A nanobody against a bacterial plasmid stabilization protein

Target, plasmid stabilization protein: MYKIIFTNASFKDIEKLDKKIRGKIITELTSLSRSPLDFKRDIKKLKGVDKNIYRLRVGEFRIIYFLSDIKLIVLRIIDRKDLVKIINAMKLN

Starting nanobody, numbered sequentially along the chain: DVQLQESGGGLVQAGGSLRLSCAASGSLLDASIVGWWRQAPGKEREFVARIIFSAITDLADSVKGRFTISIDSAENTLALQMNRLKPEDTAVYYCFAYYKSDYWGQGTQVTVSS

The two are predicted to dock like this:
């Protein structure tokens, strides 16, 4: 079972969300922490980076995280449109 | 609007080191991407190093093992430590940050002599 860690950025991200969405995300993260390598969920690996960064889909939101040792580190919680822009920005030189 | 200002460029002999710094008016830890790009005369601008989501470091193959990128959160500066410099590293180096749009610094010249 992985320990869920929020960064300062992801903590700010989740605090901005309304109570119902925040609760749903916490529930999904808790479930993910029990079986983080079961890719039958709404999980995809982010392409274009060397490290294994994943995103979990919860409604219109994407939880960006990676696994380090026994930690599930939540990097950001952003909406789908913002993630598309970030991926595109990484591909532009 | 975020403003980025590079410093630390200059002339250095091959094999030497330089440390570039980029001061930002917005919190670098809140940027989705921060990094360094460079452009040599007559060439396209190319990726050098970046930090993604304040946690994941990505380096161009040509600089791996020689360059190190870091954020000083207390000073809110992005640094590029460049070791074992080669003449091929000669370029204008640009600080870059992405929040919801692209922000570029004005660039700082690095010249590596033989």

Nothing was measured in the laboratory: all structures were computed, and each effect was judged from the predicted interface.

1. R50L/F53D/A55W/I56E changed the binder's CDR2. Arg50 had hydrogen-bonded to the target backbone at Gly48 and Met90, and Phe53 had rested against target Ile64, Leu75, Arg76 and Ile86. Ala55 had grazed target Phe66 and Leu75, while Ile56 had met target Lys51, Ile53 and Phe66. The variant was predicted to destabilize the complex, and no reliable pose emerged. Placing carboxylates against a largely nonpolar surface was a plausible cause, though no swap could be blamed individually.

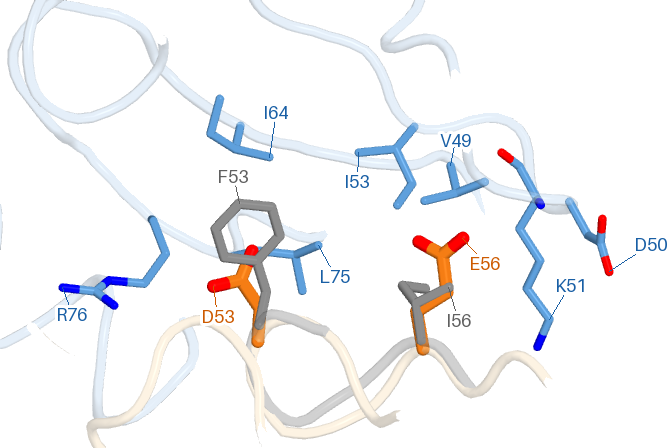
F53D and I56E overlaid on the parent's pose near target Lys51, Ile53, Leu75 and Arg76, with old side chains gray, new ones orange and target residues blue. Here and below, any dashes link polar atoms that lie close in one sampled model; the discussion ignores those that don't recur across predictions.

2. S32N/I52L/F53I/I56L altered CDR1 Ser32, which lay against target Ile86, and CDR2 Ile52, which lay against target Val49 and Met90. It also replaced binder Phe53 and Ile56 on the target's strands. By the model, this variant was less likely to bind, and its position was uncertain. The CDR2 swaps all kept nonpolar character, so shape may have mattered, but Asn32 could also have contributed.

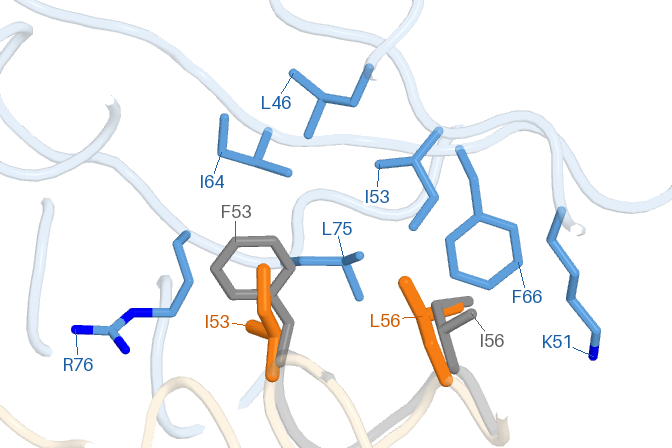
F53I and I56L overlaid on the parent's pose near target Ile53, Ile64, Phe66 and Leu75.

3. D58E lengthened a CDR2 side chain that sat near the like charge of target Asp50. The swap was predicted to destabilize the complex, leaving no trustworthy pose. Glutamate preserved the possible repulsion, but the contacts did not explain why it fared worse than aspartate.

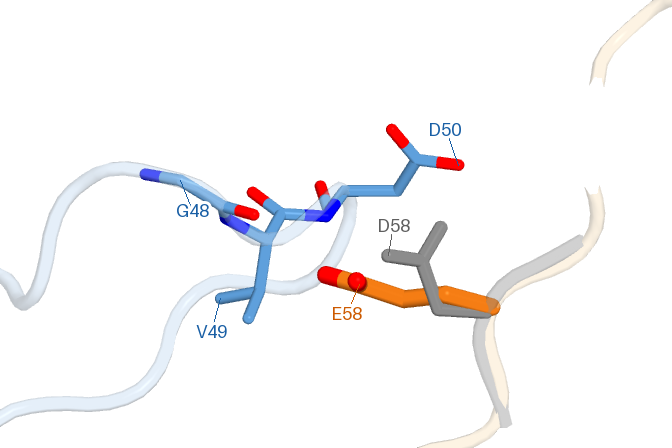
D58E overlaid on the parent's pose beside target Gly48, Val49 and Asp50.

4. I33G removed a CDR1 side chain that had lain across Ile86, Ala89 and Met90 of a target helix. Binding became less likely by the model, which could not place the variant reliably. Glycine probably gave up useful nonpolar contact and may also have loosened the loop.

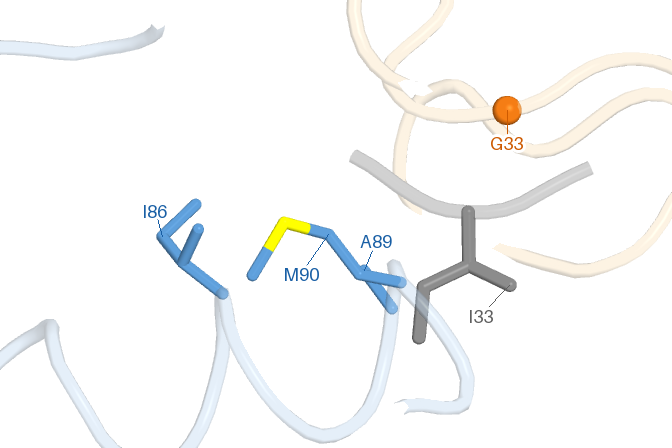
I33G beside target Ile86, Ala89 and Met90.

5. L29D put an acid in CDR1 where leucine had only brushed target Ala9. This swap was predicted to stabilize the complex, and the variant became the parent, the design on which further swaps were made. Asp29 also just brushed Ala9, so no new contact accounted for the gain. A polar group may simply have suited this position at the edge of the interface.

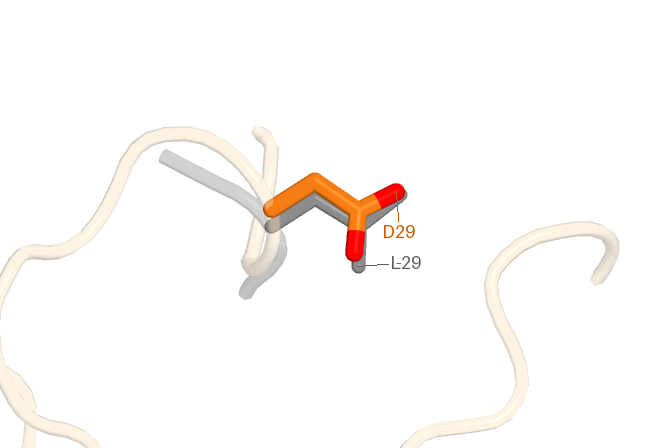
L29D, with no target residue close enough to be drawn.

6. I56V/D58E shortened binder Ile56, which in this parent leaned on target Ile53, and lengthened binder Asp58, still near target Asp50. The pair was more likely to bind, by the model, and became the new parent. Val56 touched target Lys51 as well as Ile53. Glu58 hydrogen-bonded to the backbone of target Asp50, although the like charges remained close. Since D58E alone had fared worse in the starting design, its effect seemed to depend on context; perhaps the smaller valine let the loop settle differently.

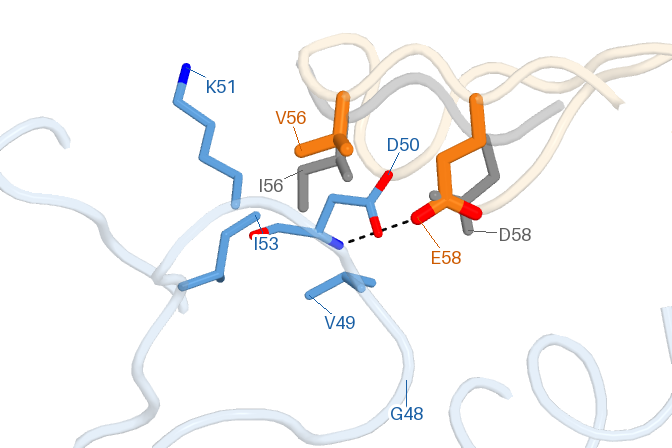
I56V and D58E beside target Val49, Asp50, Lys51 and Ile53.

7. V56L/Y98R replaced binder Val56, set against target Lys51 and Ile53, and CDR3 Tyr98, set against target Ile86 and Ala89. A large destabilization was predicted, with no dependable pose. Leucine branches farther from the backbone than valine and may have fitted poorly, as variant 2 also allowed. Its effect could not be separated from that of Arg98.

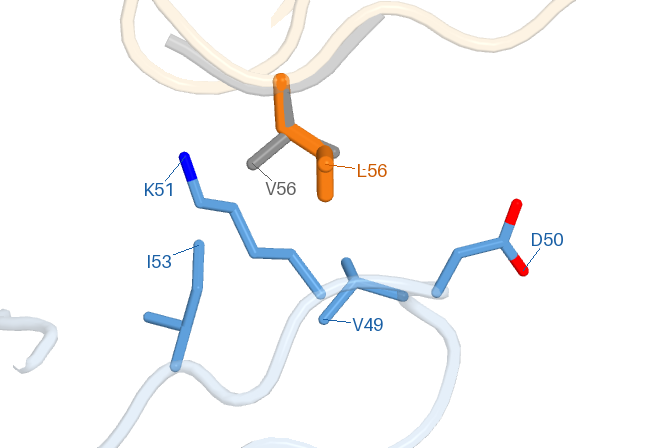
V56L overlaid on the parent's pose near target Lys51 and Ile53.

8. D30N/R50N/F53N/F96L touched all three binder loops. The backbone of Asp30 had hydrogen-bonded to target Arg76, Arg50 had bonded to the backbone of target Met90, and Phe96 had lain against target Asn93. Phe53 had nestled among target Leu46, Ile64, Leu75, Arg76 and Ile86. The model found this variant far less likely to bind and gave it no credible pose. A small amide would be a poor substitute for the ring in that mostly hydrophobic pocket, although the other swaps may have shared the blame.

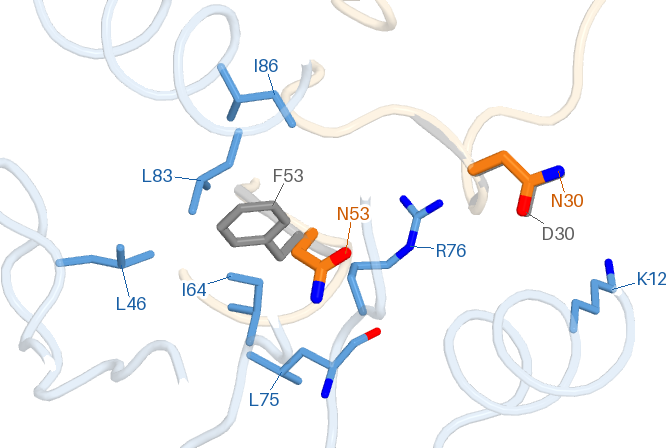
F53N and D30N overlaid on the parent's pose near target Lys12, Leu75, Arg76 and Ile86.

9. K100G removed the CDR3 lysine that formed a salt bridge with target Asp82. The complex was predicted to be less stable. Gly100 made no lasting contact with the target, suggesting that the charge pair had been useful in this parent's pose.

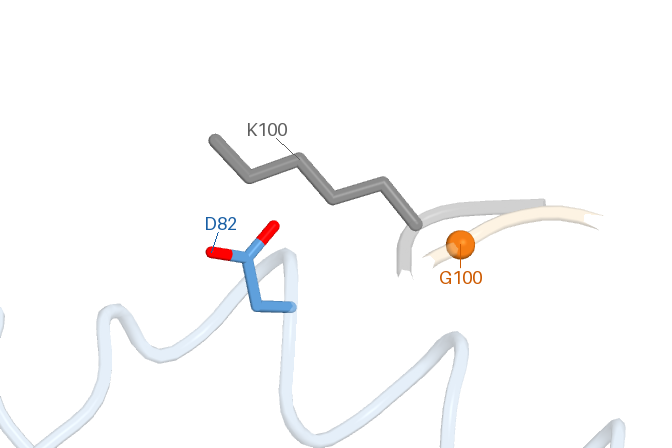
K100G near target Asp82.

10. V56T exchanged a methyl group for a hydroxyl where binder Val56 met target Lys51 and Ile53. The swap was predicted to destabilize the complex severely, and the pose became uncertain. Because threonine and valine are nearly the same shape, polarity was the likely cause. A hydroxyl pressed against nonpolar carbon gives up water without gaining a hydrogen bond.

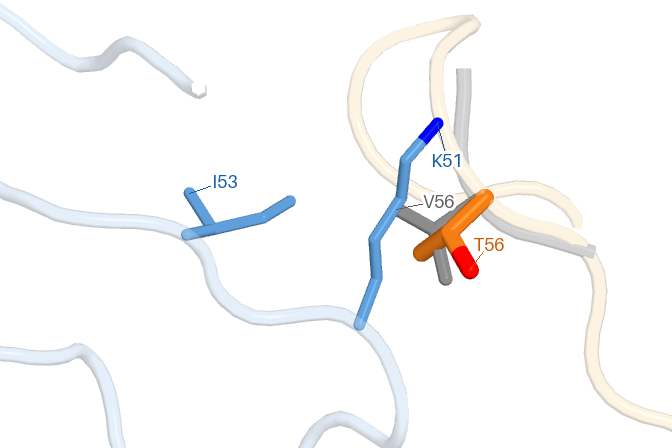
V56T overlaid on the parent's pose beside target Lys51 and Ile53.

11. Y98R/D102R introduced two arginines into CDR3. Tyr98 had rested on target Ile86 and Ala89, whereas Asp102 had no persistent target contact. By the model, binding was much less likely, and no pose could be trusted. The added positive charge may have been unwelcome near a lysine-rich part of the target, or the parent's pose may have relied on the tyrosine ring.

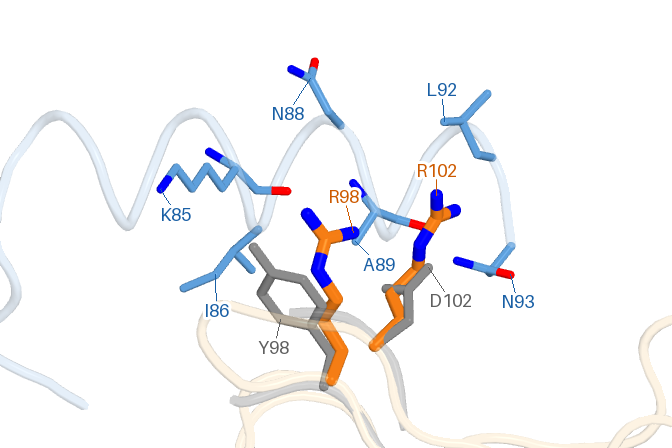
Y98R and D102R overlaid on the parent's pose near target Lys85, Ile86, Ala89 and Asn93.

12. I52A/F53Y trimmed binder Ile52, which touched target Met90, and added a hydroxyl to binder Phe53, in its pocket by target Leu46, Leu75 and Ile86. The pair was predicted to be strongly destabilizing and yielded no reliable pose. Alanine could have left a gap, and the pocket may have had no room or partner for a hydroxyl. Either would explain the result.

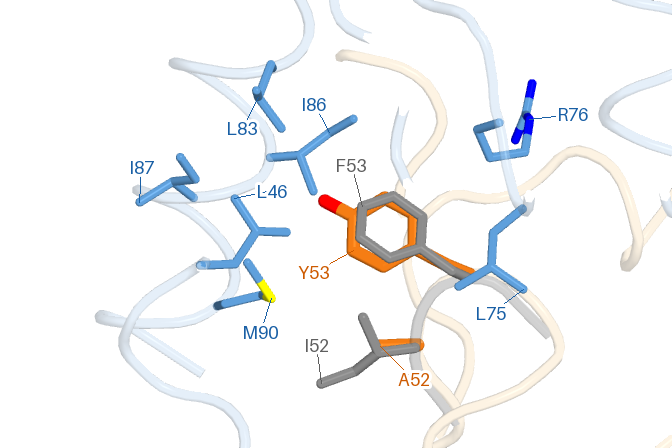
F53Y and I52A overlaid on the parent's pose near target Leu46, Leu75, Ile86 and Met90.

13. I33A/I52Y shrank binder Ile33, which lay on target Ala89 and Met90, and enlarged binder Ile52, also against Met90. The variant was far less likely to bind, by the model, and its placement was unresolved. Trimming position 33 echoed variant 4, while tyrosine may have crowded Met90. Bulk added at one position apparently did not replace bulk lost at the other.

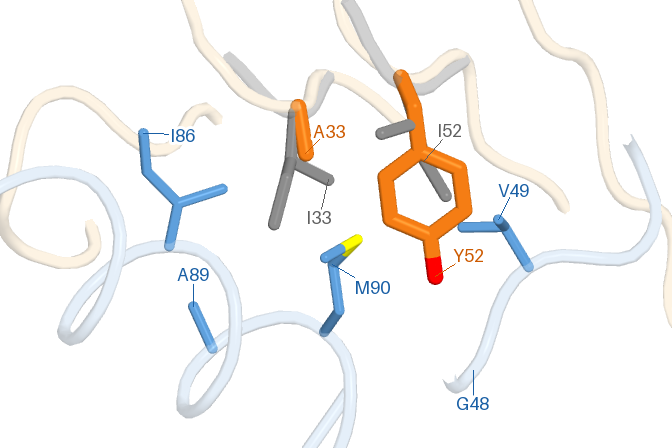
I52Y and I33A overlaid on the parent's pose near target Val49, Ala89 and Met90.

14. D30W/I52P replaced binder Asp30, whose backbone bonded to target Arg76, and binder Ile52, beside target Met90. The prediction was a much less stable complex without a well-defined pose. Proline restricts the backbone and lacks an amide hydrogen, so it may have distorted CDR2. A clash from the tryptophan could not be excluded.

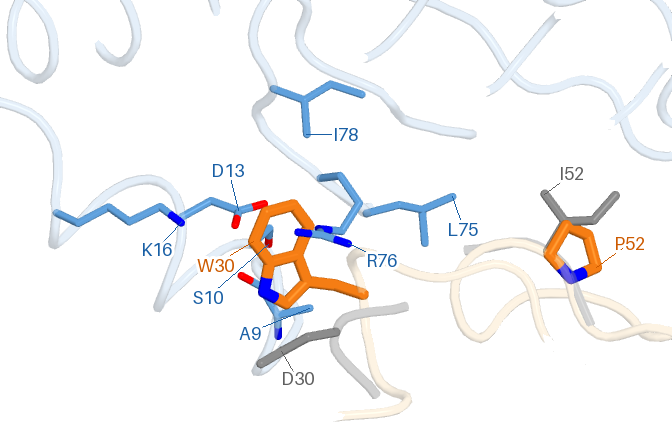
I52P and D30W overlaid on the parent's pose near target Ala9, Asp13, Leu75 and Arg76.

15. D30Y placed an aromatic ring at the CDR1 position whose backbone bonded to target Arg76. Predicted stability was essentially unchanged, and the parent was retained. Tyr30 kept that bond, lay against target Ala9 and Lys12, and hydrogen-bonded to Lys12. These additions may merely have offset the loss of a negative charge near the lysine. The tolerance of a ring here also made proline the likelier culprit in variant 14.

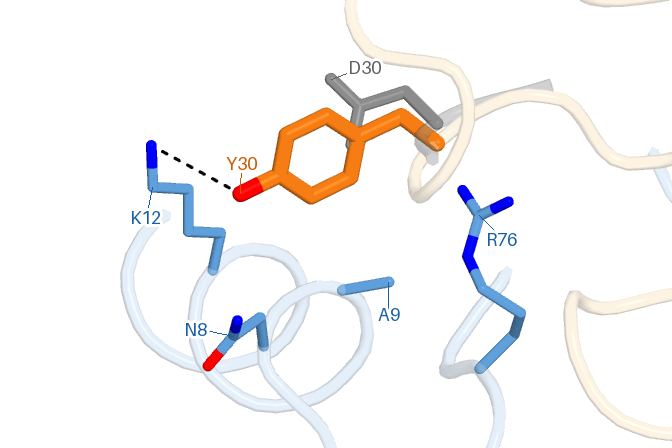
D30Y beside target Asn8, Ala9, Lys12 and Arg76.

16. S32V/I52L/Y98R/K100G changed the binder residues facing one target helix. Ser32 had touched target Ile86, Ile52 had touched Met90, Tyr98 had rested on Ile86 and Ala89, and Lys100 had paired with Asp82. The combination was predicted to stabilize the complex greatly and became the parent.

The binder shifted. Val32 now sat on target Ala89 and Met90, while Arg98 lay against Ala89 and hydrogen-bonded to the backbone of Ala89 and Lys91. Leu52 only skimmed target Val49, Ile53 and Met90, and Gly100 had no lasting contact. Elsewhere, binder Asp29 gained a hydrogen bond to target Asn8, and binder Phe53 reached Met90 while leaving Ile64. Binder Asp30 lost its bond to target Arg76, and binder Ile33 left Ala89. I52L, Y98R and K100G had each appeared in poorer variants, so their value probably depended on the new pose. S32V was the only new swap, but it was never tested alone.

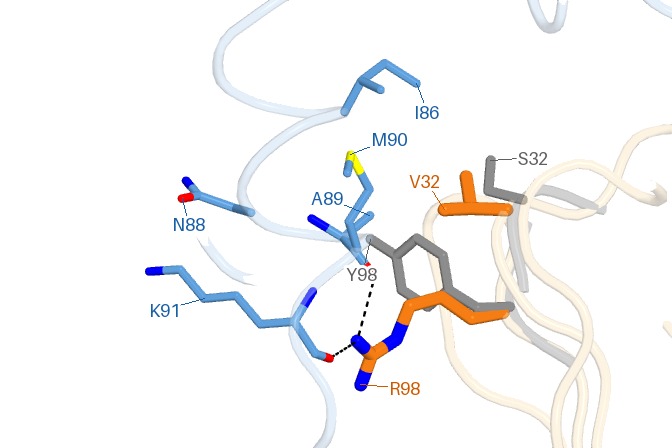
Y98R and S32V near target Ile86, Ala89, Met90 and Lys91, with the earlier binder overlaid on this variant's pose.

17. D29L/S54G/V56I/T57P altered CDR1 and CDR2. Binder Asp29 had hydrogen-bonded to target Asn8, Ser54 had grazed target Thr7, and the backbone of Thr57 had bonded to target Lys51. Val56 had fitted against target Lys51, Ile53, Phe66 and Leu75. By the model, the variant was much less likely to bind. Ile56 kept valine's partners, but Leu29 touched Asn8 without bonding, Pro57 hardly reached Lys51, and Gly54 lost contact. The missing hydrogen bonds were the likeliest explanation, though no swap was isolated.

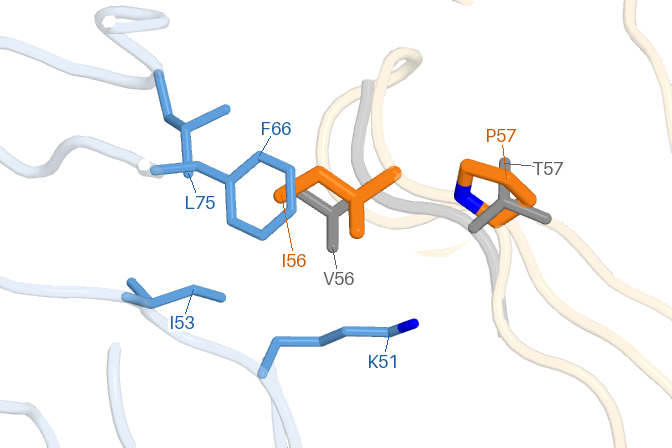
V56I and T57P beside target Lys51, Ile53, Phe66 and Leu75.

18. A55P changed a CDR2 alanine that lightly touched target Thr7, Ile73 and Leu75. This swap was predicted to destabilize the complex greatly, and no convincing pose remained. With so little contact to lose, the cost probably came from the backbone, where proline may have bent the loop that positions binder Phe53 and Val56.

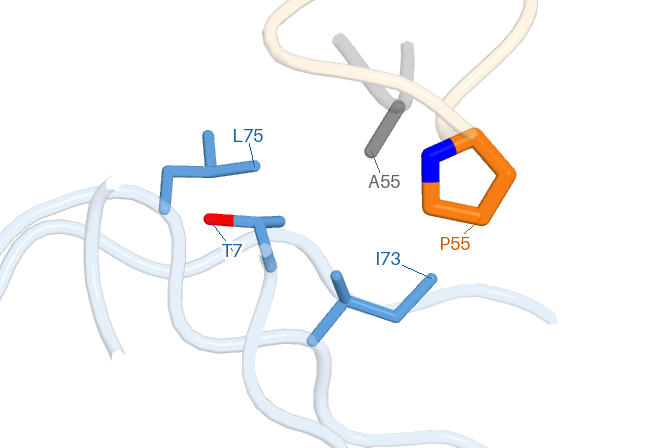
A55P beside target Thr7, Ile73 and Leu75.

The best design was variant 16, carrying L29D/S32V/I52L/I56V/D58E/Y98R/K100G. Its interface was modelled with confidence, and it was predicted to be far more likely to bind than the starting nanobody.

Final sequence: DVQLQESGGGLVQAGGSLRLSCAASGSLDDAVIVGWWRQAPGKEREFVARILFSAVTELADSVKGRFTISIDSAENTLALQMNRLKPEDTAVYYCFARYGSDYWGQGTQVTVSS

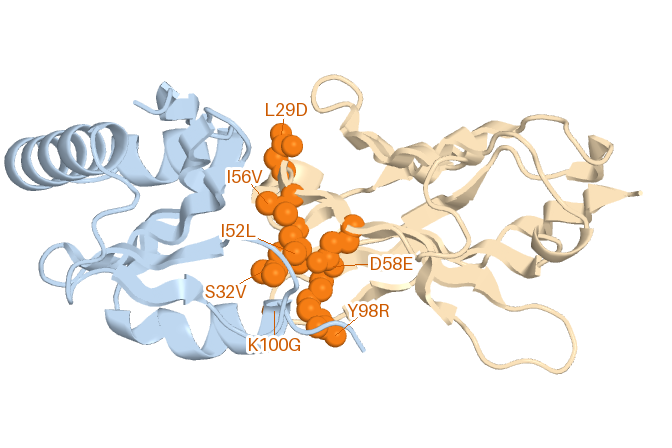
The whole final complex, with the target pale blue, the binder pale orange and side chains that differ from the start shown as orange spheres.

The predictions favored a nonpolar core spanning the target's strands and the neighboring helix. Binder Phe53 lay against target Leu75, Arg76, Ile86 and Met90, and every variant that replaced it fared worse, though always with other swaps present. Position 56 suited a small, branched hydrophobic residue against target Lys51, Ile53, Phe66 and Leu75. Binder Val32 covered target Ala89 and Met90, while framework Phe47 and CDR2 Arg50 rested on target Leu92.

Around that core, the favored design used polar contacts. Binder Asp29 bonded to target Asn8, and Asp30 formed a salt bridge with target Lys12, although tyrosine was tolerated at position 30 in the earlier pose. The backbone of binder Thr57 bonded to target Lys51, with Glu58 lying against the same lysine. Binder Arg98 reached the target backbone at Ala89 and Lys91.

The predictions argued against polar side chains at binder positions 53 and 56, against stripping the side chain from position 33, and against proline in CDR2. They also favored judging swaps in combination, since Glu58, Arg98 and Gly100 appeared in improved designs only alongside the right partners.